# Tuning a minibinder against a Plantibacter hexapeptide transferase

The target is a six-repeat hexapeptide transferase protein from Plantibacter.

Target sequence: MARVYEEIEGRTGEVERYRHHPNGKGMVAARALIDPSAFIERTTFVEADADIRANAWIGAGTWIDRSAVIGEGAFIGANVHIGERCVIGRGARVGSDARLGADVQVAHGASVDRDARVADRTVVGSERPVMTEPTVRQTNRAPRRPRANGTDRFGKAA

Starting minibinder: MRIEVEDGKLTVFMKALNEEAYEIYKEMLKNMAKDFGPNAKIEIFRGEELEAVMVVELPDLSEEELDELAIILLREYGKRYRKVTRYFEEEARR

The predicted pose of the binder on its target:
Amino acid sequence: MARVYEEIEGRTGEVERYRHHPNGKGMVAARALIDPSAFIERTTFVEADADIRANAWIGAGTWIDRSAVIGEGAFIGANVHIGERCVIGRGARVGSDARLGADVQVAHGASVDRDARVADRTVVGSERPVMTEPTVRQTNRAPRRPRANGTDRFGKAA
Amino acid sequence: MRIEVEDGKLTVFMKALNEEAYEIYKEMLKNMAKDFGPNAKIEIFRGEELEAVMVVELPDLSEEELDELAIILLREYGKRYRKVTRYFEEEARR
């Protein structure tokens, strides 16, 4: 016999209002601060009080939790989880399928490898990427790793 | 959101009110799938009436461990699922 589990109605009566962000059609909370130039792809979800800065690029299926900050020009891949109060530095890159816990800080220009699992309160920093390589990103396309953005190639530790 | 556990399988159901919600739930299932180990066999498909469905076979887990996993998944994803569902329910009322 199948055992059935359903979500339990919590104490929440809260209703957060969401809207489609014009640039990419991602779902963003009304209380989120989203720069108009940021790209937030369809199916991505941005929670209240998150701050998405200019020219950030956020792929499909990603979850940006409450009060996270995505720095100017940062790149967030597809299916990424960014925990509450994370700070993603300017120009930083978070690879697809990564999971960042709460209060993670990613230094400016630093990279988080795809599929990485980063524990709460971790500081990810790299003073020097291993390699630099131009890339060109194409929006709204199935990615064919590696990323293209006219940018650097990095040697990455998991 | 509903999870059924039977015979070494865990099945997740997310019923959508419209195509947009369905696409969001499908991505949520794909995201969830990345959290299972390499021995998991996973199938994601569209069920009837805009239901996103994921079947996960986890041969290394006991039935008791599967039950615990179902509870964990509901807690990890249930709130987000409800937020999306409420948004589209409100939109449909307008």
């Amino acid at each position: 016999m199948a055992r059935v589990y359903e979500e339990i109605e919590g104490r929440t009566g809260e209703v957060e209002r969401y809207r489609h962000h014009p640039n990419g059609k991602g779902m963003v909370a009304a209380r989120a601060l989203i720069d108009p130039s940021a790209f937030i792809e369809r199916t991505t979800f941005v929670e209240a009080d998150a701050d998405i800065r200019a020219n950030a690029w956020i792929g499909a299926g990603t979850w940006i939790d409450r009060s996270a900050v995505i720095g100017e020009g940062a790149f967030i891949g597809a299916n990424v989880h960014i925990g509450e109060r994370c700070v993603i530095g300017r120009g930083a890159r978070v690879g697809s399928d990564a999971r960042l816990g709460a209060d993670v800080q990613v230094a400016h220009g630093a990279s988080v490898d795809r599929d990485a699992r980063v524990a709460d309160r971790t500081v990810v920093g790299s003073e020097r990427p291993v390699m630099t390589e131009p890339t060109v990103r194409q929006t709204n396309r199935a990615p064919r790793r590696p990323r293209a953005n006219g940018t650097d190639r990095f040697g990455k530790a998991a | 959101m509903r999870i059924e556990v039977e015979d070494g399988k865990l099945t997740v159901f997310m019923k959508a009110l419209n195509e947009e919600a369905y696409e969001i739930y499908k991505e949520m299932l794909k995201n969830m799938a990345k959290d299972f180990g390499p021995n998991a066999k996973i199938e994601i498909f569209r069920g009837e009436e805009l239901e996103a469905v994921m079947v996960v076979e986890l041969p290394d887990l006991s039935e008791e461990e599967l039950d615990e996993l179902a509870i964990i998944l509901l807690r990890e994803y249930g709130k987000r699922y409800r937020k999306v569902t409420r948004y589209f329910e409100e939109e449909a009322r307008r």

All structures and binding outcomes here were predicted by computer, and none was measured.

## The first helix and the target's Asn79

The first round paired Glu27Asp with Glu90Thr, and predicted binding came out about equal to that of the starting design, which remained the incumbent. The binder's Glu27 had rested against the target's Gly61, while the shorter aspartate only grazed the target's Asn79. Thr90 gave up a faint touch on the target's Val15. Neither original contact seemed to matter much.

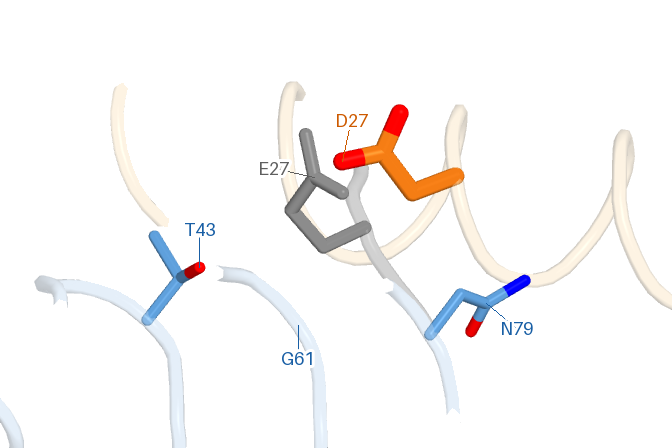
Glu27Asp near the target's Thr43, Gly61 and Asn79, with the old side chain gray, the new one orange and target residues blue. Throughout, dashed lines are the polar contacts of just the one model drawn; the text goes by what most predictions agree on, which may be fewer bonds.

As for Arg2Glu with Asn31Arg, the model predicted looser binding and could not place the variant reliably. The binder's Arg2 had lain against the target's Val4 and Glu6, and its Asn31 had hydrogen-bonded to the target's Asn79, His81 and Arg99. Either mutation could have put like charges together, glutamate beside Glu6 or arginine beside Arg99.

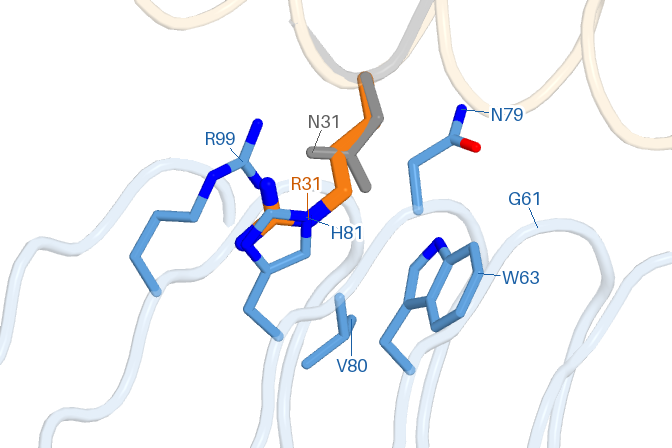
Asn31Arg, overlaid on the incumbent's pose, near the target's Asn79, His81 and Arg99.

## Along the target's N-terminal strand

The Arg2Phe, Leu74Tyr and Lys83Ile mutations together compromised predicted affinity, leaving no trustworthy pose. In the incumbent, Leu74 on the second helix sat against the target's Tyr5, Glu6 and Glu7, and Lys83 formed a salt bridge with the target's Glu47. Tyrosine may have been too bulky, and isoleucine could not keep that bridge, but their effects could not be separated from the change at position 2.

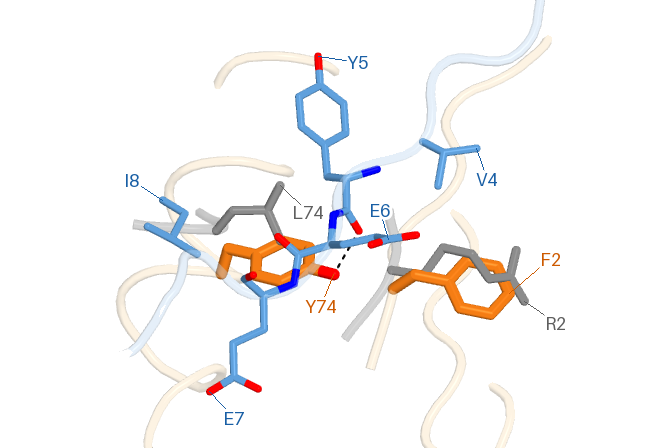
Leu74Tyr and Arg2Phe beside the target's Val4 through Ile8.

The Glu20Asp and Leu74Lys variant was expected to engage the target less strongly than the incumbent, and its placement was again uncertain. The binder's Glu20 had only brushed the target's His20 and Met27, so Leu74 was the likelier loss. Despite the target glutamates nearby, a charged lysine was probably a poor substitute for leucine's packing on the target's Tyr5.

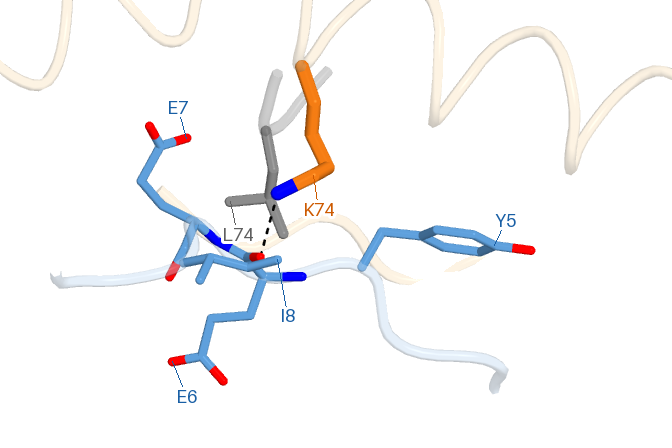
Leu74Lys beside the target's Tyr5, Glu6, Glu7 and Ile8.

## Where the two helices meet the target

With Glu27Ala and Asn31Met, predicted binding came out far stronger, and this design became the incumbent. The binder's Ala27 only skimmed the target's Thr43 and Gly61. Met31 gave up asparagine's side-chain hydrogen bonds, but packed against the target's Asn79 and made backbone hydrogen bonds to it and to Arg99. A small residue and a flexible nonpolar one plausibly let the helix settle better, though neither was tested alone.

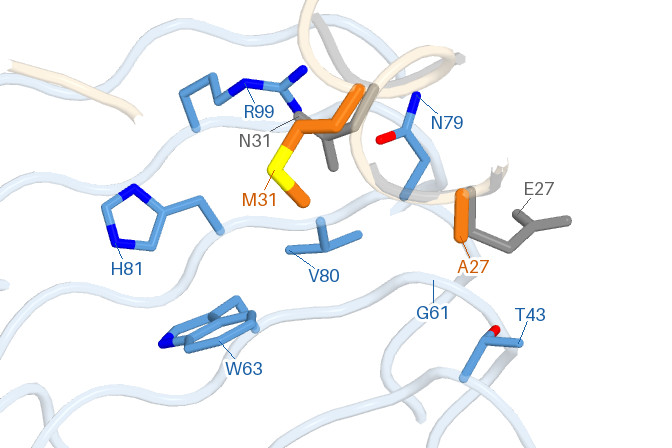
Asn31Met and Glu27Ala near the target's Thr43, Gly61, Asn79, His81 and Arg99.

Turning to Met1Glu, Ile24Lys and Val84Arg, the prediction was for much looser binding, without a dependable pose. The binder's Ile24 had contacted the target's Thr43 and Phe45, and its Val84 the target's Phe45 and Trp63. Long, charged side chains probably suited this aromatic patch badly. Glu1 may also have been repelled by the target's Glu7, whose backbone had paired with the binder's Met1.

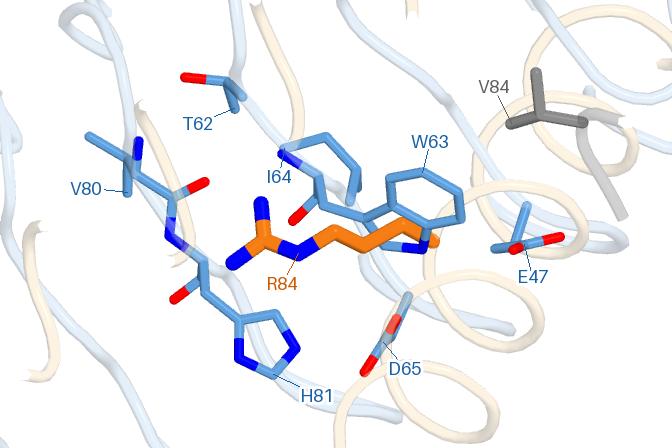
Val84Arg, overlaid on the incumbent's pose, near the target's Glu47, Trp63 and His81.

## The second helix and the target's Glu7 loop

The Lys79Glu and Arg82Lys mutations spared predicted affinity, and the incumbent stayed. The binder's position 79 traded a marginal contact with the target's Glu7 for one with Thr12. Arg82 had leaned on the target's Glu9, whereas lysine only brushed the surrounding loop, which apparently contributed little at this stage.

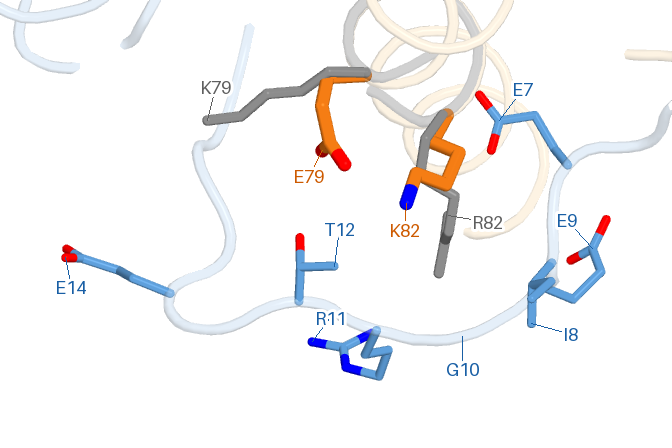
Arg82Lys and Lys79Glu beside the target's loop from Glu7 to Glu14.

The Ala27His, Leu74Thr and Arg80Tyr variant engaged the target far less strongly in the model, which found no convincing arrangement. The binder's Arg80 had lain against the target's Trp63 and His81, hydrogen-bonding to the latter. Besides replacing it, this round added bulk at position 27 and shortened the side chain facing the target's Tyr5. Any of these could have hurt.

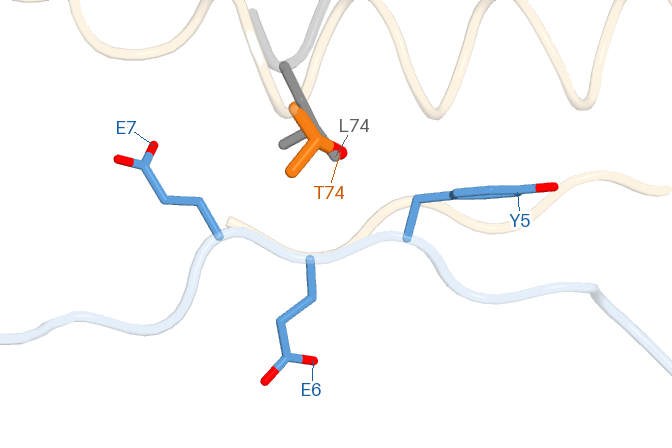
Leu74Thr, overlaid on the incumbent's pose, beside the target's Tyr5, Glu6 and Glu7.

## The aromatic patch and its rim

With Met1Phe and Lys83Phe, computed binding came out far weaker than for the incumbent. The binder's Phe1 kept the backbone pairing with the target's Glu7 and added packing. Phe83 reached the target's Phe45 but forfeited the salt bridge to Glu47, and the binder's Ile24 lost its contact with Phe45. The missing bridge was a plausible cause, although the contacts did not fully explain so large a drop.

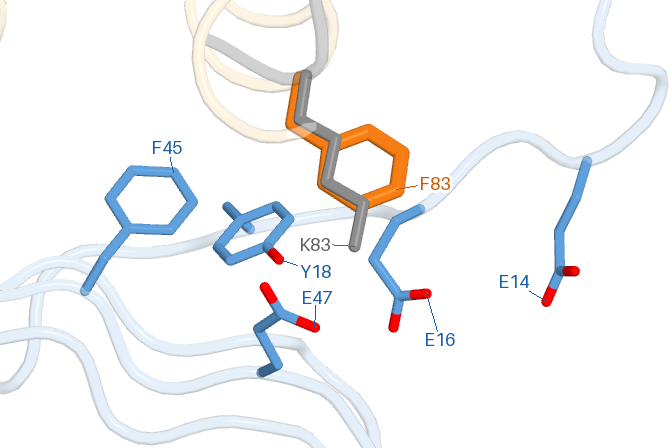
Lys83Phe near the target's Tyr18, Phe45 and Glu47.

For Gly78His with Arg80Leu, much looser binding was predicted, and no pose was reliable. The binder's Gly78 had sat just within reach of the target's Glu7, perhaps leaving little room for histidine. Leucine lacked both Arg80's hydrogen bond to the target's His81 and the positive charge that can favor lying against a ring like the target's Trp63.

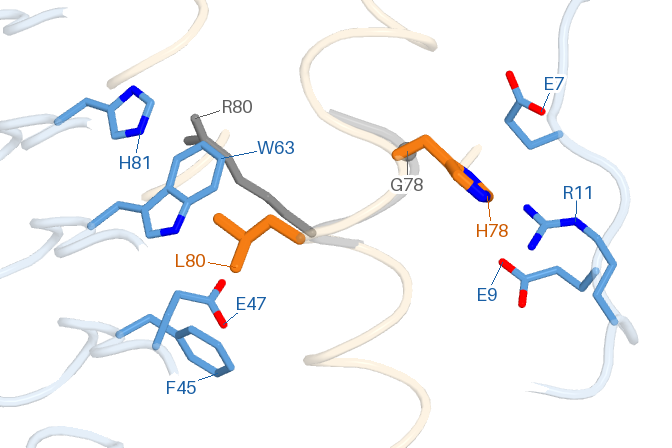
Arg80Leu and Gly78His with the target's Glu7, Phe45, Trp63 and His81.

The Glu23Asp, Ile24Thr and Tyr87Phe mutations boosted predicted affinity and were all carried forward. The binder's Asp23 formed a salt bridge with the target's Arg42, where glutamate had only grazed Thr43. Phe87 kept tyrosine's contacts with the target's Tyr18 and Met27 and added Arg19 and His20, while the binder's Glu91 gained a hydrogen bond to that histidine. These gains apparently outweighed Thr24's lighter contact with the target's Thr43 and Phe45.

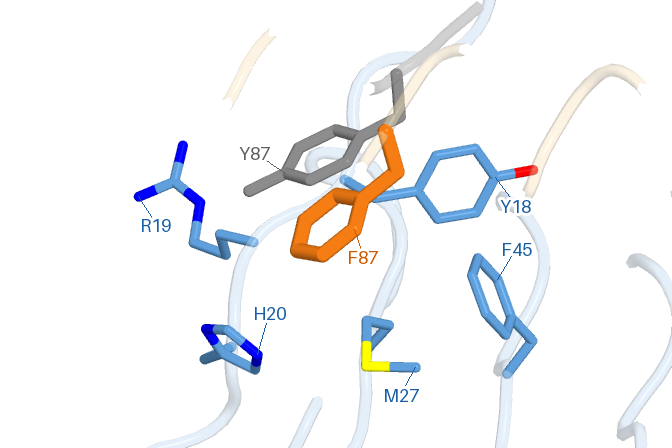
Tyr87Phe among the target's Tyr18, Arg19, His20, Met27 and Phe45.

## Around the target's Tyr5 and Glu7

The Leu10Val, Ile71Arg and Lys79Glu variant was predicted to engage the target more strongly than the incumbent, and replaced it. The binder's positions 10 and 79 had no lasting target contact before or after, and Arg71 packed on the target's Tyr5 as isoleucine had. Elsewhere, the binder's Ala27 gained a backbone hydrogen bond to the target's Asn79, while its Lys34 lost a salt bridge to the target's Asp97. Arginine can interact favorably with a tyrosine ring, but the contacts gave no clear explanation.

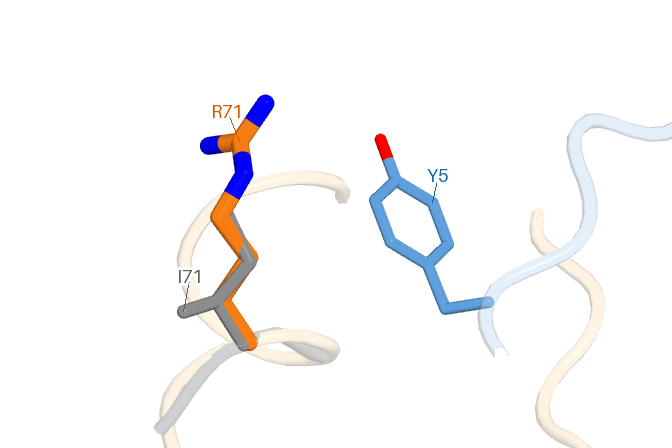
Ile71Arg beside the target's Tyr5.

With Met1Phe, Arg82Met and Phe87Lys, modelled binding came out far weaker, and the pose was uncertain. By now the binder's Arg82 formed a salt bridge with the target's Glu7 and a hydrogen bond to its Ile8 backbone, which methionine's side chain could not reproduce. Lys87 removed the ring lying against the target's Tyr18 and Met27. Phe1 had also appeared in an earlier large drop, so it remained a suspect too.

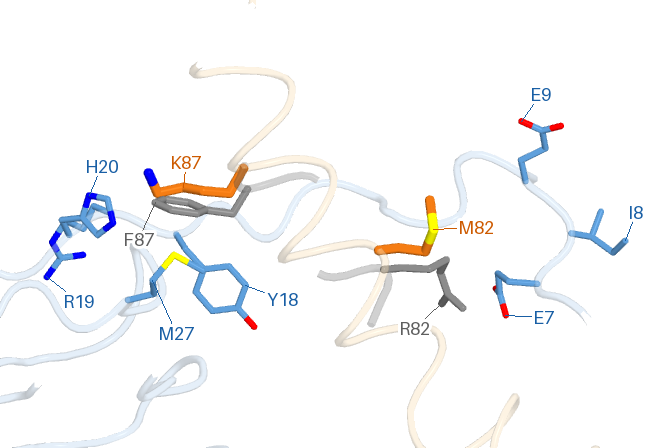
Phe87Lys and Arg82Met with the target's Glu7, Ile8, Tyr18, His20 and Met27.

In the case of Glu48Asp, Leu50Gly and Tyr81Asn, predicted binding matched the incumbent's, and the mutations were not kept. The binder's positions 48 and 50 made no stable target contact, and Asn81 only brushed the target's Glu7, where tyrosine had packed. The binder's Arg82 lost its bridge to Glu7 while Lys34 regained its bridge to the target's Asp97, perhaps an even trade.

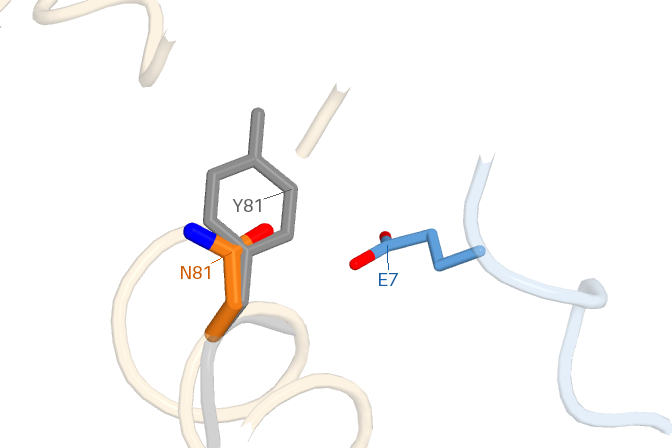
Tyr81Asn beside the target's Glu7.

## Back at the target's Asn79 and His81

The Ala27Val, Met31Leu and Arg82Lys mutations severely compromised predicted affinity, with no credible pose. The binder's Ala27 had made a backbone hydrogen bond to the target's Asn79, and Met31 had packed against that residue and the target's His81. Branched side chains may have fitted poorly there. Arg82Lys had been tolerated earlier, but in a design where Arg82 was not bonded to the target's Glu7 and Ile8.

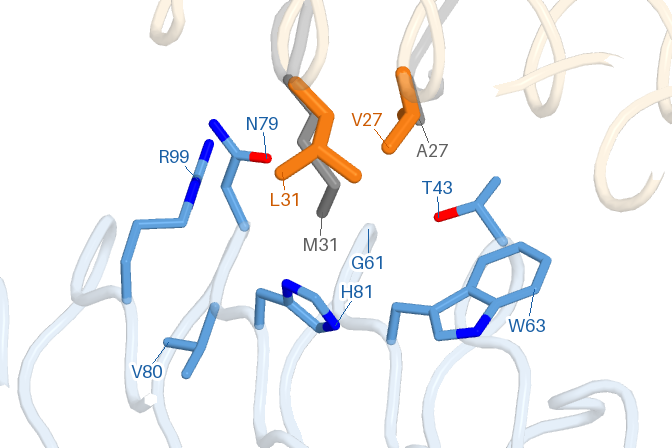
Met31Leu and Ala27Val near the target's Gly61, Trp63, Asn79, His81 and Arg99.

## What this target wants

The best design carried Leu10Val, Glu23Asp, Ile24Thr, Glu27Ala, Asn31Met, Ile71Arg, Lys79Glu and Tyr87Phe. It had a confidently modelled interface and far stronger predicted binding than the start.

Final sequence: MRIEVEDGKVTVFMKALNEEAYDTYKAMLKMMAKDFGPNAKIEIFRGEELEAVMVVELPDLSEEELDELARILLREYGERYRKVTRFFEEEARR

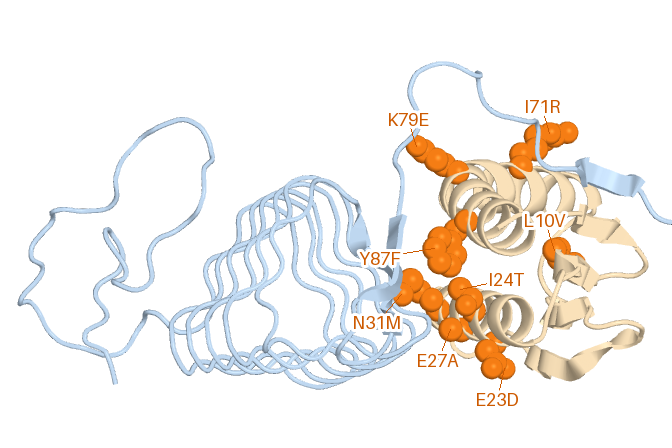
The final complex, with the target pale blue, the binder pale orange and side chains that differ from the start as orange spheres.

The predictions favored a binder whose first strand paired, through the backbone at positions 1, 3 and 5, with the target's Glu7, Tyr5 and Arg3. The binder's Leu74 and Arg71 covered that tyrosine, and its Glu63 and Asp67 met the arginine. On the first helix, the preferred combination was a small Ala27 and a flexible Met31 by the target's Asn79, with acids at 23 and 35 facing the target's Arg42 and Arg99.

Further along the second helix, the model favored Arg80 and a compact, nonpolar Val84 on the target's Trp63, Phe87 against its Tyr18 and Met27, and a positive Lys83 for its Glu47.

Because mutations always came in groups, the warnings are inferences. The predictions argued against replacing the binder's Leu74, Arg80 or Lys83, placing long positive side chains at 24, 31, 84 or 87, and putting branched or ring-bearing residues in place of Met1, Ala27 or Met31.